Nanobody substitutions against an Imm8 family immunity protein

An arginine projects from a helix of the target, an Imm8 family immunity protein from Saccharibacillus, offering both a positive charge and a long flank to pack against. The site runs from that helix across neighbouring strands and loops. All structures and binding outcomes here were computed, and none was measured in an assay.

Target sequence: MLKPELQSFTVAQESCGEEADDFLIQIELDIGAESMQGSETFVIDVISPTRLEKTLELNETEFGRGMLITRNYDVSRVRSSIQKRLQTCSGETWAEIASNLSKYFRWEYD

Starting nanobody (VHH), numbered sequentially rather than by an antibody scheme: QVQLQESGGGLVQAGGSLRLSCAASGSISNINSMGWYRQAPGKQREFVAISDQGLEMYAGSVKGRFTISRDNAKNTVYLQMNSLEPEDTAVYYCNVRDDDGGYWGQGTQVTVSA

This is the structural model for those sequences.
């Protein structure tokens, strides 16, 4: 059973409002398999409840795939939550791992 | 109590370099992460770089220009800032997280003139 491994974490874009609790942060993650070379890039939006509410005012409803909702702009806590989720995305092949990751993250080439 | 001492800020011309330091002291348990955020006038505090359990994480806007490093024996984190741009002007805040919680420094001003 191969496990996904986080190899790179970059805050690619930030959209911050006037209030500290109003943010949307796009994170790029390079994820590979344990003991294997190479990685692929996934993306997740880290969004505050305040920013999500503003989005819902415009769109009424949103699907939650590719979102991590958090009260505070705290990159260490975000990394920890992502690492915990990765632990549930193991598989026998990379294709299986990537399929599991895609339930929570957006694959860059998808 | 945990105390953070930041240093190394100042005024520099565009293209220049600065090195920030932040030393943690006091009742510190096992340090998990050390790093930096910054806040420019009229903007929210934004992420710069953190060294967290063997992974160095960067904002895309600074990746390749800034380098984070740690001296675990001294509980000190450094931020080497190269190729500075006026847009890097901000108060830079040290952030440290240990087993008991997260802590912030008082901030050090970095000003990059054109």
């Amino acid at each position: 059973m191969l496990k996904p491994e986080l190899q790179s974490f970059t805050v690619a874009q930030e959209s911050c409002g006037e209030e500290a609790d109003d943010f949307l942060i796009q994170i790029e993650l390079d994820i590979g398999a344990e003991s294997m070379q190479g990685s692929e890039t996934f993306v997740i939006d880290v969004i505050s409840p305040t920013r999500l509410e503003k989005t819902l005012e415009l769109n009424e409803t949103e699907f939650g795939r590719g979102m991590l909702i958090t009260r505070n702009y705290d990159v260490s806590r975000v990394r920890s939550s992502i690492q915990k989720r990765l632990q549930t995305c193991s598989g026998e092949t990379w294709a299986e791992i990537a399929s599991n990751l895609s339930k929570y993250f957006r694959w860059e080439y998808d | 109590q945990v105390q953070l001492q930041e240093s190394g800020g100042g005024l520099v011309q565009a293209g220049g370099s600065l090195r920030l330091s932040c030393a943690a002291s006091g009742s510190i348990s096992n340090i998990n992460s050390m790093g930096w955020y910054r806040q420019a006038p009229g903007k929210q505090r934004e992420f710069v770089a953190i060294s967290d359990q063997g992974l160095e994480m960067y904002a895309g806007s600074v990746k390749g220009r800034f380098t984070i490093s740690r001296d675990n024996a001294k509980n000190t984190v450094y931020l080497q800032m190269n190729s500075l741009e006026p847009e890097d002007t901000a108060v830079y805040y040290c952030n440290v997280r240990d087993d008991d919680g997260g802590y912030w420094g008082q901030g050090t001003q970095v000003t990059v003139s054109a």

That arginine is the target's R79. At the start, the binder's CDR2 gathered around it, while framework residues reached the target's strands and loops. Each design was compared with the best so far, called the working design.

The first design carried R97→E in CDR3. The binder's R97 had formed a salt bridge with the target's D74, close to the like-charged R77. The predicted interaction was greatly weakened, and no reliable binding pose emerged. Reversing the charge probably replaced attraction to D74 with repulsion, which any benefit near R77 failed to offset.

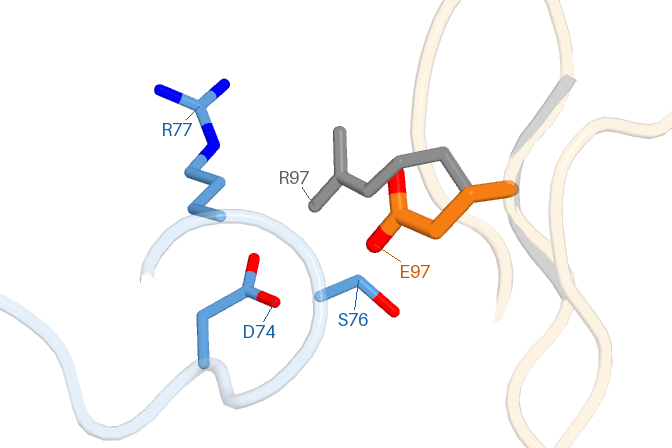
R97→E laid onto the earlier pose, with the old side chain gray, the new one orange, and the target's D74, S76 and R77 blue. Here and below, any dashes link polar atoms that lie close in one sampled model; the discussion ignores those that don't recur across predictions.

Next came I50→T and D52→L in CDR2. I50 had only grazed the target's V75 and S76, while D52 had packed against R79, with a salt bridge and a backbone hydrogen bond to it. With both in place, the binder was predicted to fall far short of the working design. The complex could not be modelled confidently. Leucine cannot pair with arginine's charge, a plausible cause, though the substitutions were not separated.

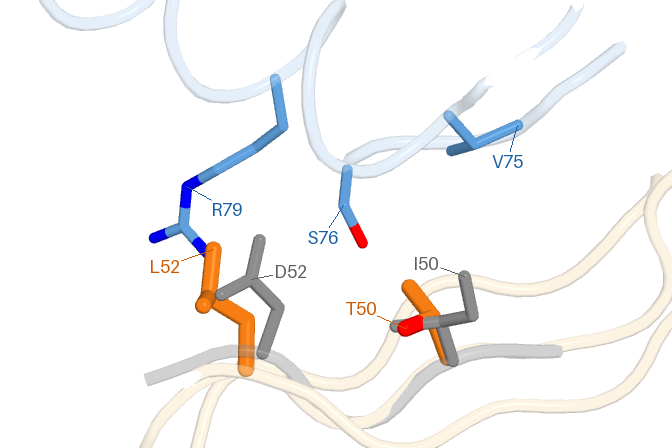
D52→L and I50→T laid onto the earlier pose, beside the target's V75, S76 and R79.

Another design paired I50→L with D52→L, altering the same light touch on the target's V75 and S76 and the same salt bridge to R79. Predicted affinity stood far below that of the working design, again without a dependable pose. Keeping position 50 hydrophobic was no rescue, which cast suspicion on the shared loss of aspartate.

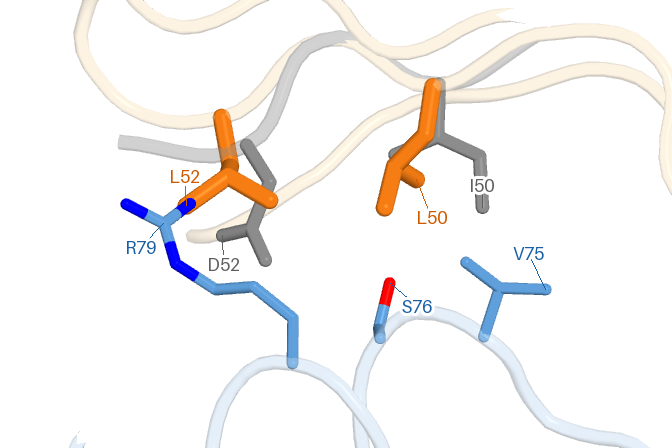
D52→L and I50→L laid onto the earlier pose, beside the target's V75, S76 and R79.

G54→H and L55→M in CDR2 were combined with G102→D in CDR3. Neither glycine had made steady contact, and L55 had packed against the target's L6 and R79. The predicted outcome was a gain, and this became the working design. H54 rested against R79 and M55 spread over L6, S8 and F9, although D102 sat near the like-charged D74. The binder's D52 lost its backbone hydrogen bond to R79, and its M57 lost contact with V75. The new packing may have outweighed those costs, but no substitution could be credited alone.

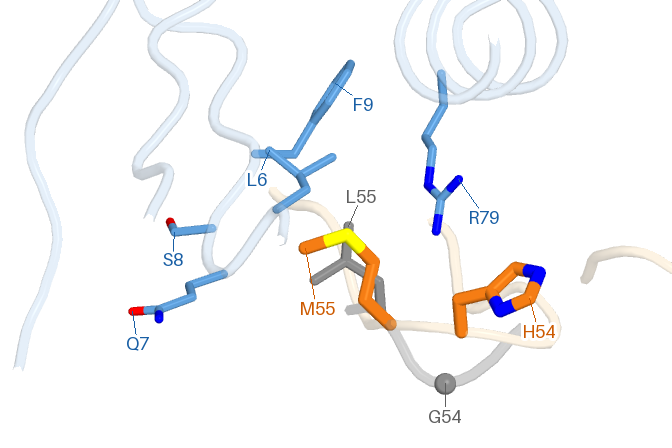
L55→M and G54→H with the target's L6, Q7, S8, F9 and R79.

M55→Y and R97→Y followed. M55 had covered the target's L6, S8 and F9, and R97 had bridged to D74 and hydrogen-bonded to S76. In this variant, the modelled interaction was much weaker, with no trustworthy pose. A rigid ring at 55 might have crowded the strand, while tyrosine at 97 gave up the charge pair. Either could have contributed.

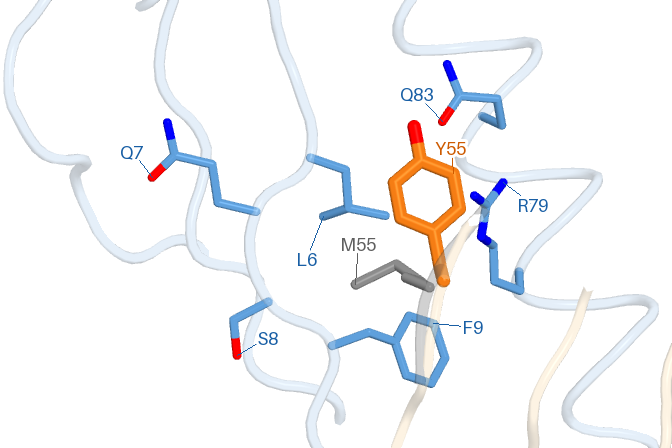
M55→Y laid onto the earlier pose, near the target's L6, S8, F9, R79 and Q83.

D52→N changed only the binder's salt-bridge partner for the target's R79. With it, the binder was predicted to underperform the working design badly, and its placement became uncertain. Asparagine is nearly the same shape as aspartate but neutral, so the negative charge appeared to be what mattered.

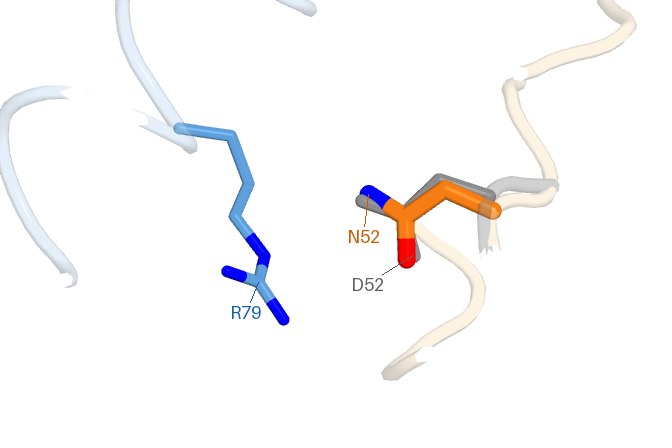
D52→N laid onto the earlier pose, facing the target's R79.

Y58→R and A59→F in CDR2 came with R97→L. Y58 had made a backbone-to-backbone hydrogen bond with the target's V11, A59 had brushed T10 and V11, and R97 had engaged D74 and S76. Computed affinity stood far below the working design's, and no convincing pose was found. Losing the D74 salt bridge or adding bulk beside the strand could each have been responsible.

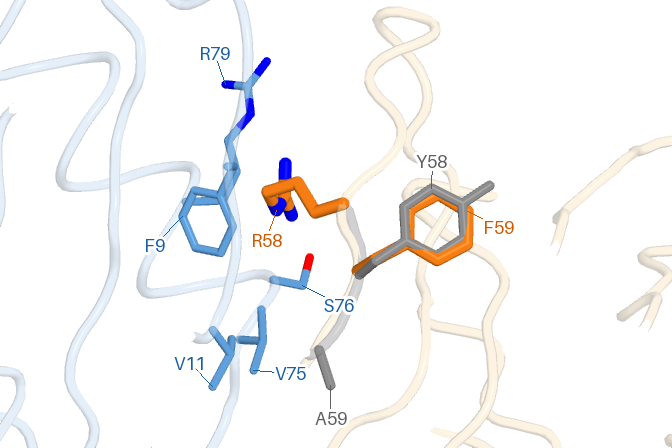
A59→F and Y58→R laid onto the earlier pose, with the target's F9, V11, V75, S76 and R79.

M55→W replaced the methionine lying over the target's L6, S8 and F9. The predicted result was a large loss, without a reliable pose. As a lone substitution, it suggested that this patch accommodated a flexible chain far better than a broad, rigid ring.

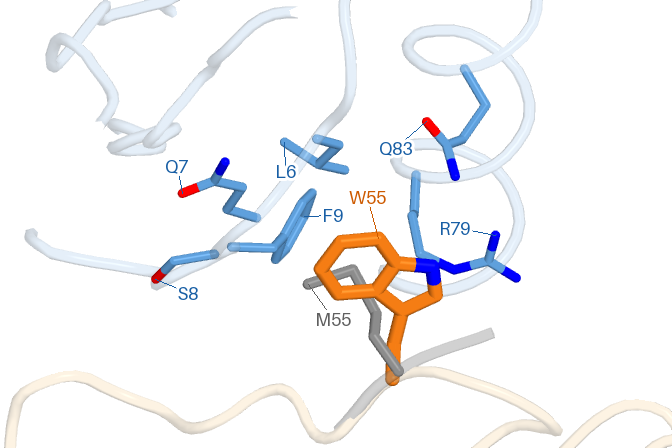
M55→W near the target's L6, S8, F9, R79 and Q83.

D52→E lengthened the acid paired with the target's R79. The predicted interaction was weakened. E52 kept the salt bridge, packed on R79 and hydrogen-bonded to S76, and the binder's I50 gained packing on V75. These contacts did not explain the decline. Perhaps the extra methylene made the pairing more strained.

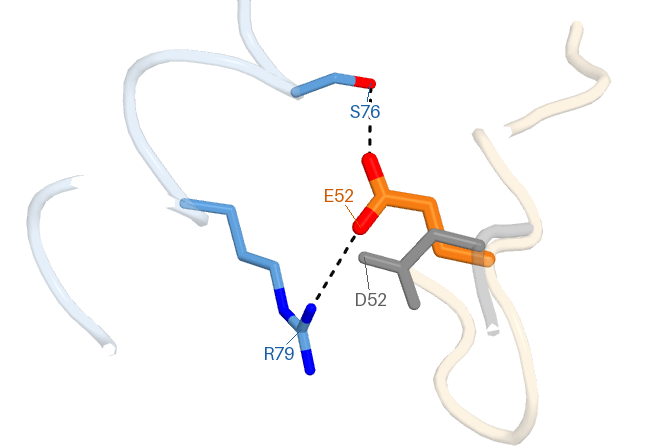
D52→E with the target's S76 and R79.

S33→A in CDR1 was combined with Q53→E in CDR2. By then S33 only skimmed the target's S76, and Q53 had no steady partner. This binder was predicted to outperform the working design and replaced it. Neither new residue added a contact, but the interface shifted. The binder's I50 packed on V75, its F47 moved a backbone hydrogen bond from Y73 to E14, and its Y37 and Q44 lost hydrogen bonds to the backbone of V75 and E18, respectively. Extra negative charge near R79 may have helped, but the contacts gave no clear explanation.

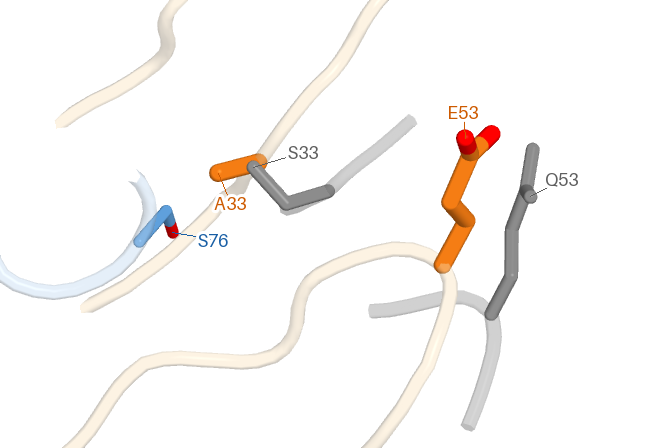
S33→A and Q53→E, with the target's S76.

D52→N was then tried on this new background, where D52 both packed against the target's R79 and formed the salt bridge. Predicted affinity fell far below the working design's, with no credible pose. The neighbouring E53 apparently could not stand in for the charge at 52.

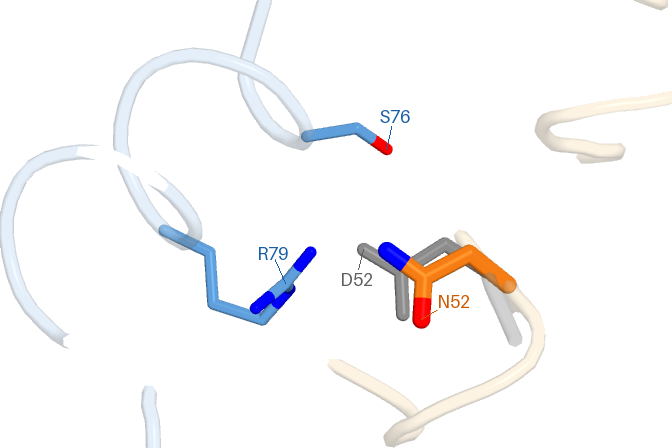
D52→N laid onto the earlier pose, beside the target's S76 and R79.

H54→D, M57→I and R97→Y were made together. H54 had leaned on the target's R79, M57 had packed against F9, V75 and R79, and R97 had paired with D74. The computed outcome was a loss. D54 formed a salt bridge with R79, I57 kept methionine's partners, and Y97 packed on D74 and R77. Elsewhere, the binder's Q44 and D52 gained contacts while I50, M55 and K63 lost some packing. Giving up the D74 salt bridge may have cost more than was gained, though a pose evidently could survive without it.

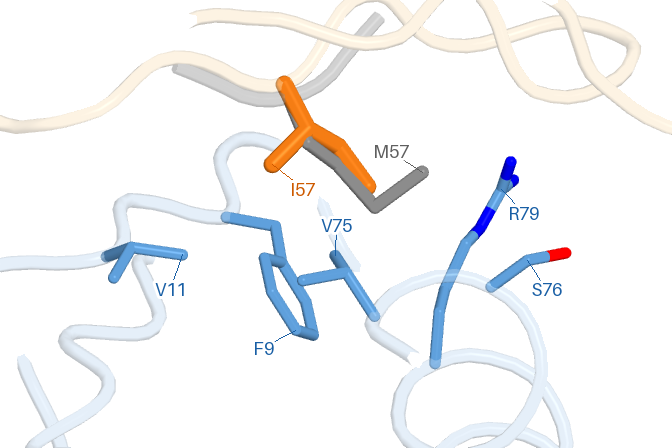
M57→I among the target's F9, V11, V75, S76 and R79.

Y58→F removed the hydroxyl from a residue whose backbone bonded to the target's V11. The predicted interaction was essentially preserved, and the working design stayed unchanged. F58 kept that bond and added a backbone one to F9, while the binder's I50 slipped off V75. Since position 58 bound through its main chain, the hydroxyl was probably dispensable.

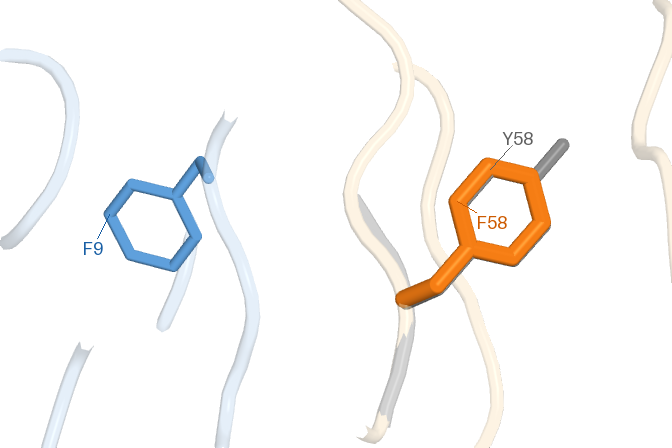
Y58→F beside the target's F9.

N32→Y changed a CDR1 residue with no steady target contact. With tyrosine in place, the binder was predicted to outperform the working design, and the substitution was carried forward. Y32 hydrogen-bonded to the target's D74 and R77 and packed against S76 and R77. The binder's Y37 also gained packing on Y73, as did its R97 on D74. Tyrosine likely suited this polar patch by reaching farther than asparagine and supplying both a packing face and a hydroxyl.

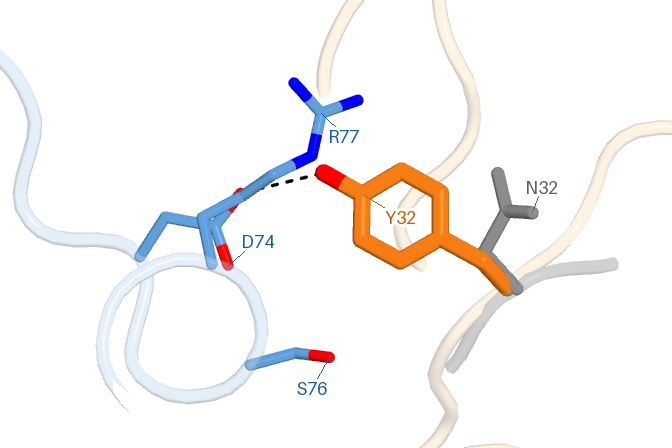
N32→Y with the target's D74, S76 and R77.

H54→L, M55→T and A59→L came next. H54 had packed on the target's R79, M55 on L6, S8, F9 and R79, and A59 had lightly met T10 and V11. Modelled affinity stood far below that of the working design. L54 still packed on R79 and L59 reached V11, but T55 left the strand and scarcely met R79. The binder's Y32 also lost its hydrogen bonds and its packing on S76. Threonine was plausibly too short, although the other substitutions may have shared the blame.

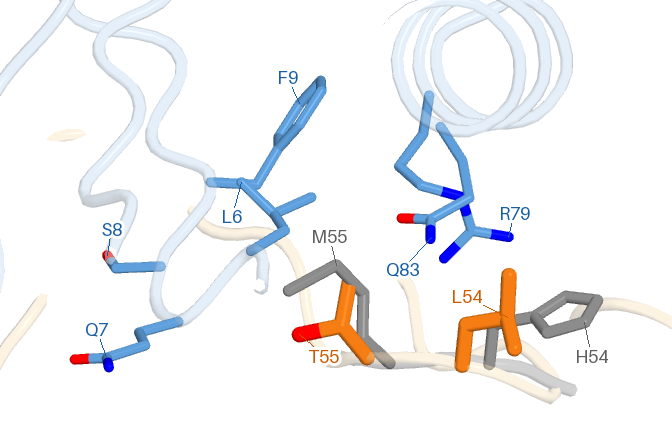
M55→T and H54→L near the target's L6, S8, F9, R79 and Q83.

I50→L was paired with Y58→R. I50 had packed on the target's V75, and Y58 had made the backbone bond to V11. The predicted outcome was a wash, so neither was kept. L50 packed on V75 and S76 and R58 retained the backbone bond, while the binder's K63 lost packing on T10. This tolerance suggested that the earlier losses involving these substitutions came mainly from their companions.

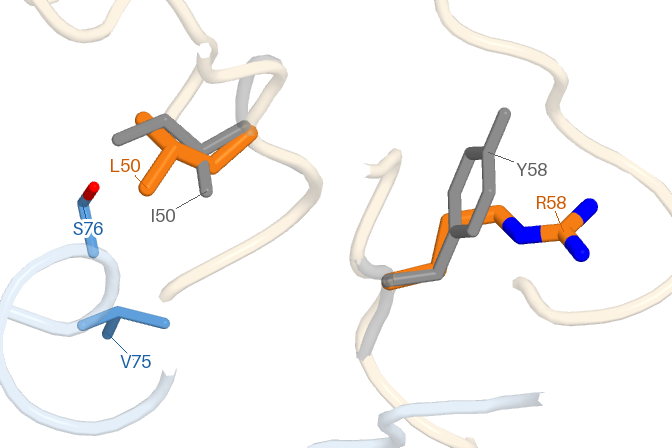
Y58→R and I50→L, with the target's V75 and S76.

A59→K put a long, charged side chain where alanine had brushed the target's T10 and V11. The modelled interaction was about the same, and alanine stayed. K59 touched those residues just as lightly, so its charge probably pointed toward solvent.

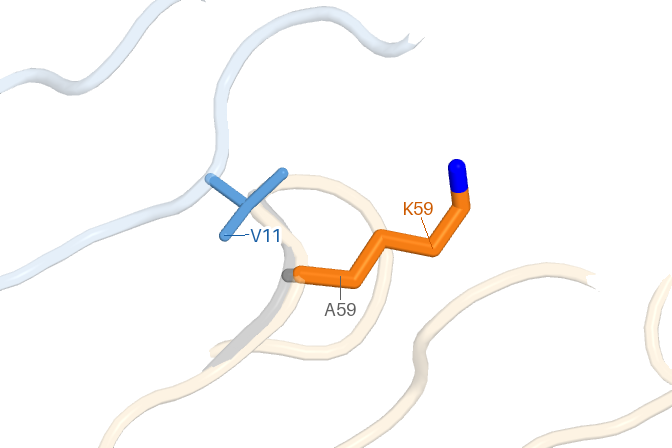
A59→K beside the target's V11.

Y32→N and H54→G restored the starting residues at both positions. Y32 had engaged the target's D74, S76 and R77, and H54 had packed on R79. The binder was predicted to underperform the working design by a wide margin. Neither replacement made steady contact, and the binder's Y37, I50 and D52 lost packing too. A new salt bridge from its E53 to R79 did not compensate. This fitted the benefit of Y32, but left the share due to H54 unresolved.

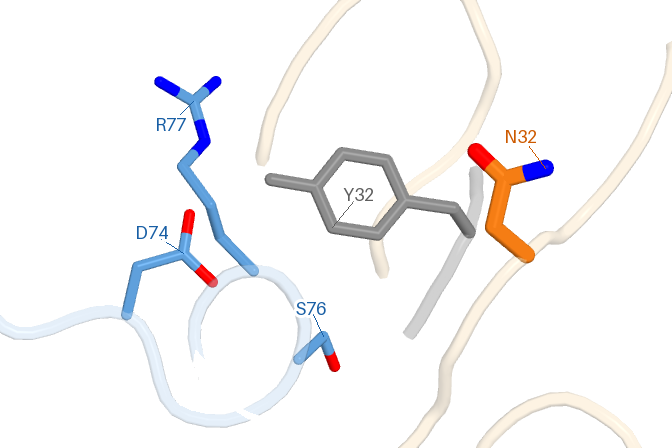
Y32→N with the target's D74, S76 and R77.

Y32→N and H54→G were also combined with A33→S, changing the same contacts with the target's helix and D74, plus alanine's slight touch on S76. Predicted affinity stood far below the working design's. S33 hydrogen-bonded to S76 and E53 bridged to R79, but N32 and G54 were idle and the binder's D52 lost its hydrogen bond to S76. The new polar contacts apparently could not replace the two rings.

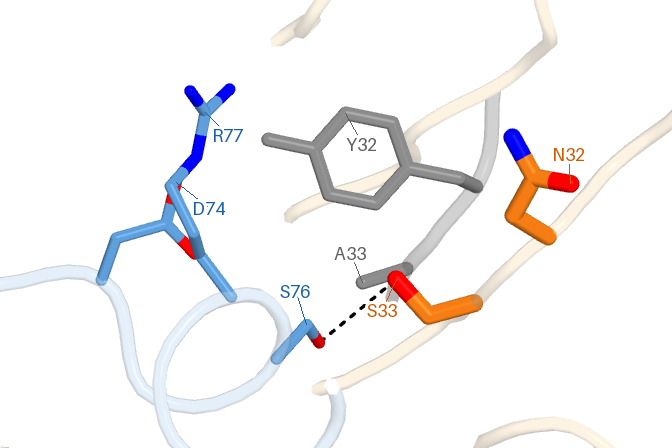
Y32→N and A33→S with the target's D74, S76 and R77.

The best design overall carried N32→Y, S33→A, Q53→E, G54→H, L55→M and G102→D. It was predicted to bind far better than the start, with a confidently modelled interface.

Final sequence: QVQLQESGGGLVQAGGSLRLSCAASGSISNIYAMGWYRQAPGKQREFVAISDEHMEMYAGSVKGRFTISRDNAKNTVYLQMNSLEPEDTAVYYCNVRDDDGDYWGQGTQVTVSA

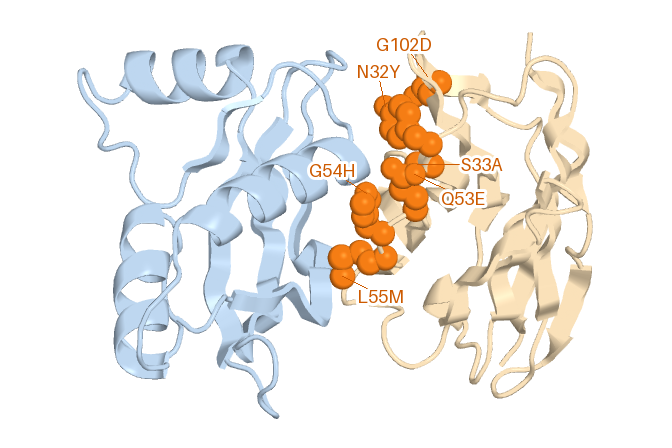
The whole final complex, with the target pale blue, the binder pale orange, and side chains that differ from the start as orange spheres.

For this target, the predictions favored surrounding R79 with an aspartate at binder position 52 and packing from H54, M55 and M57, with the flexible M55 also covering the target's L6, S8 and F9. Around the target's D74, S76 and R77, they favored tyrosine at 32 and arginine at 97, with the binder's D99 also pairing with R77 in the final model. The target's V75 took hydrophobic packing from the binder's F47, M57 and an isoleucine or leucine at 50. Its V11 was held through the backbone of binder positions 58 and 60, and 58 tolerated phenylalanine or arginine, as 59 did lysine.

The predictions argued against neutralizing or lengthening D52, reversing the charge at 97, or putting tryptophan at 55. Tyrosine or threonine at 55 and neutral residues at 97 also fared poorly, though only alongside other substitutions.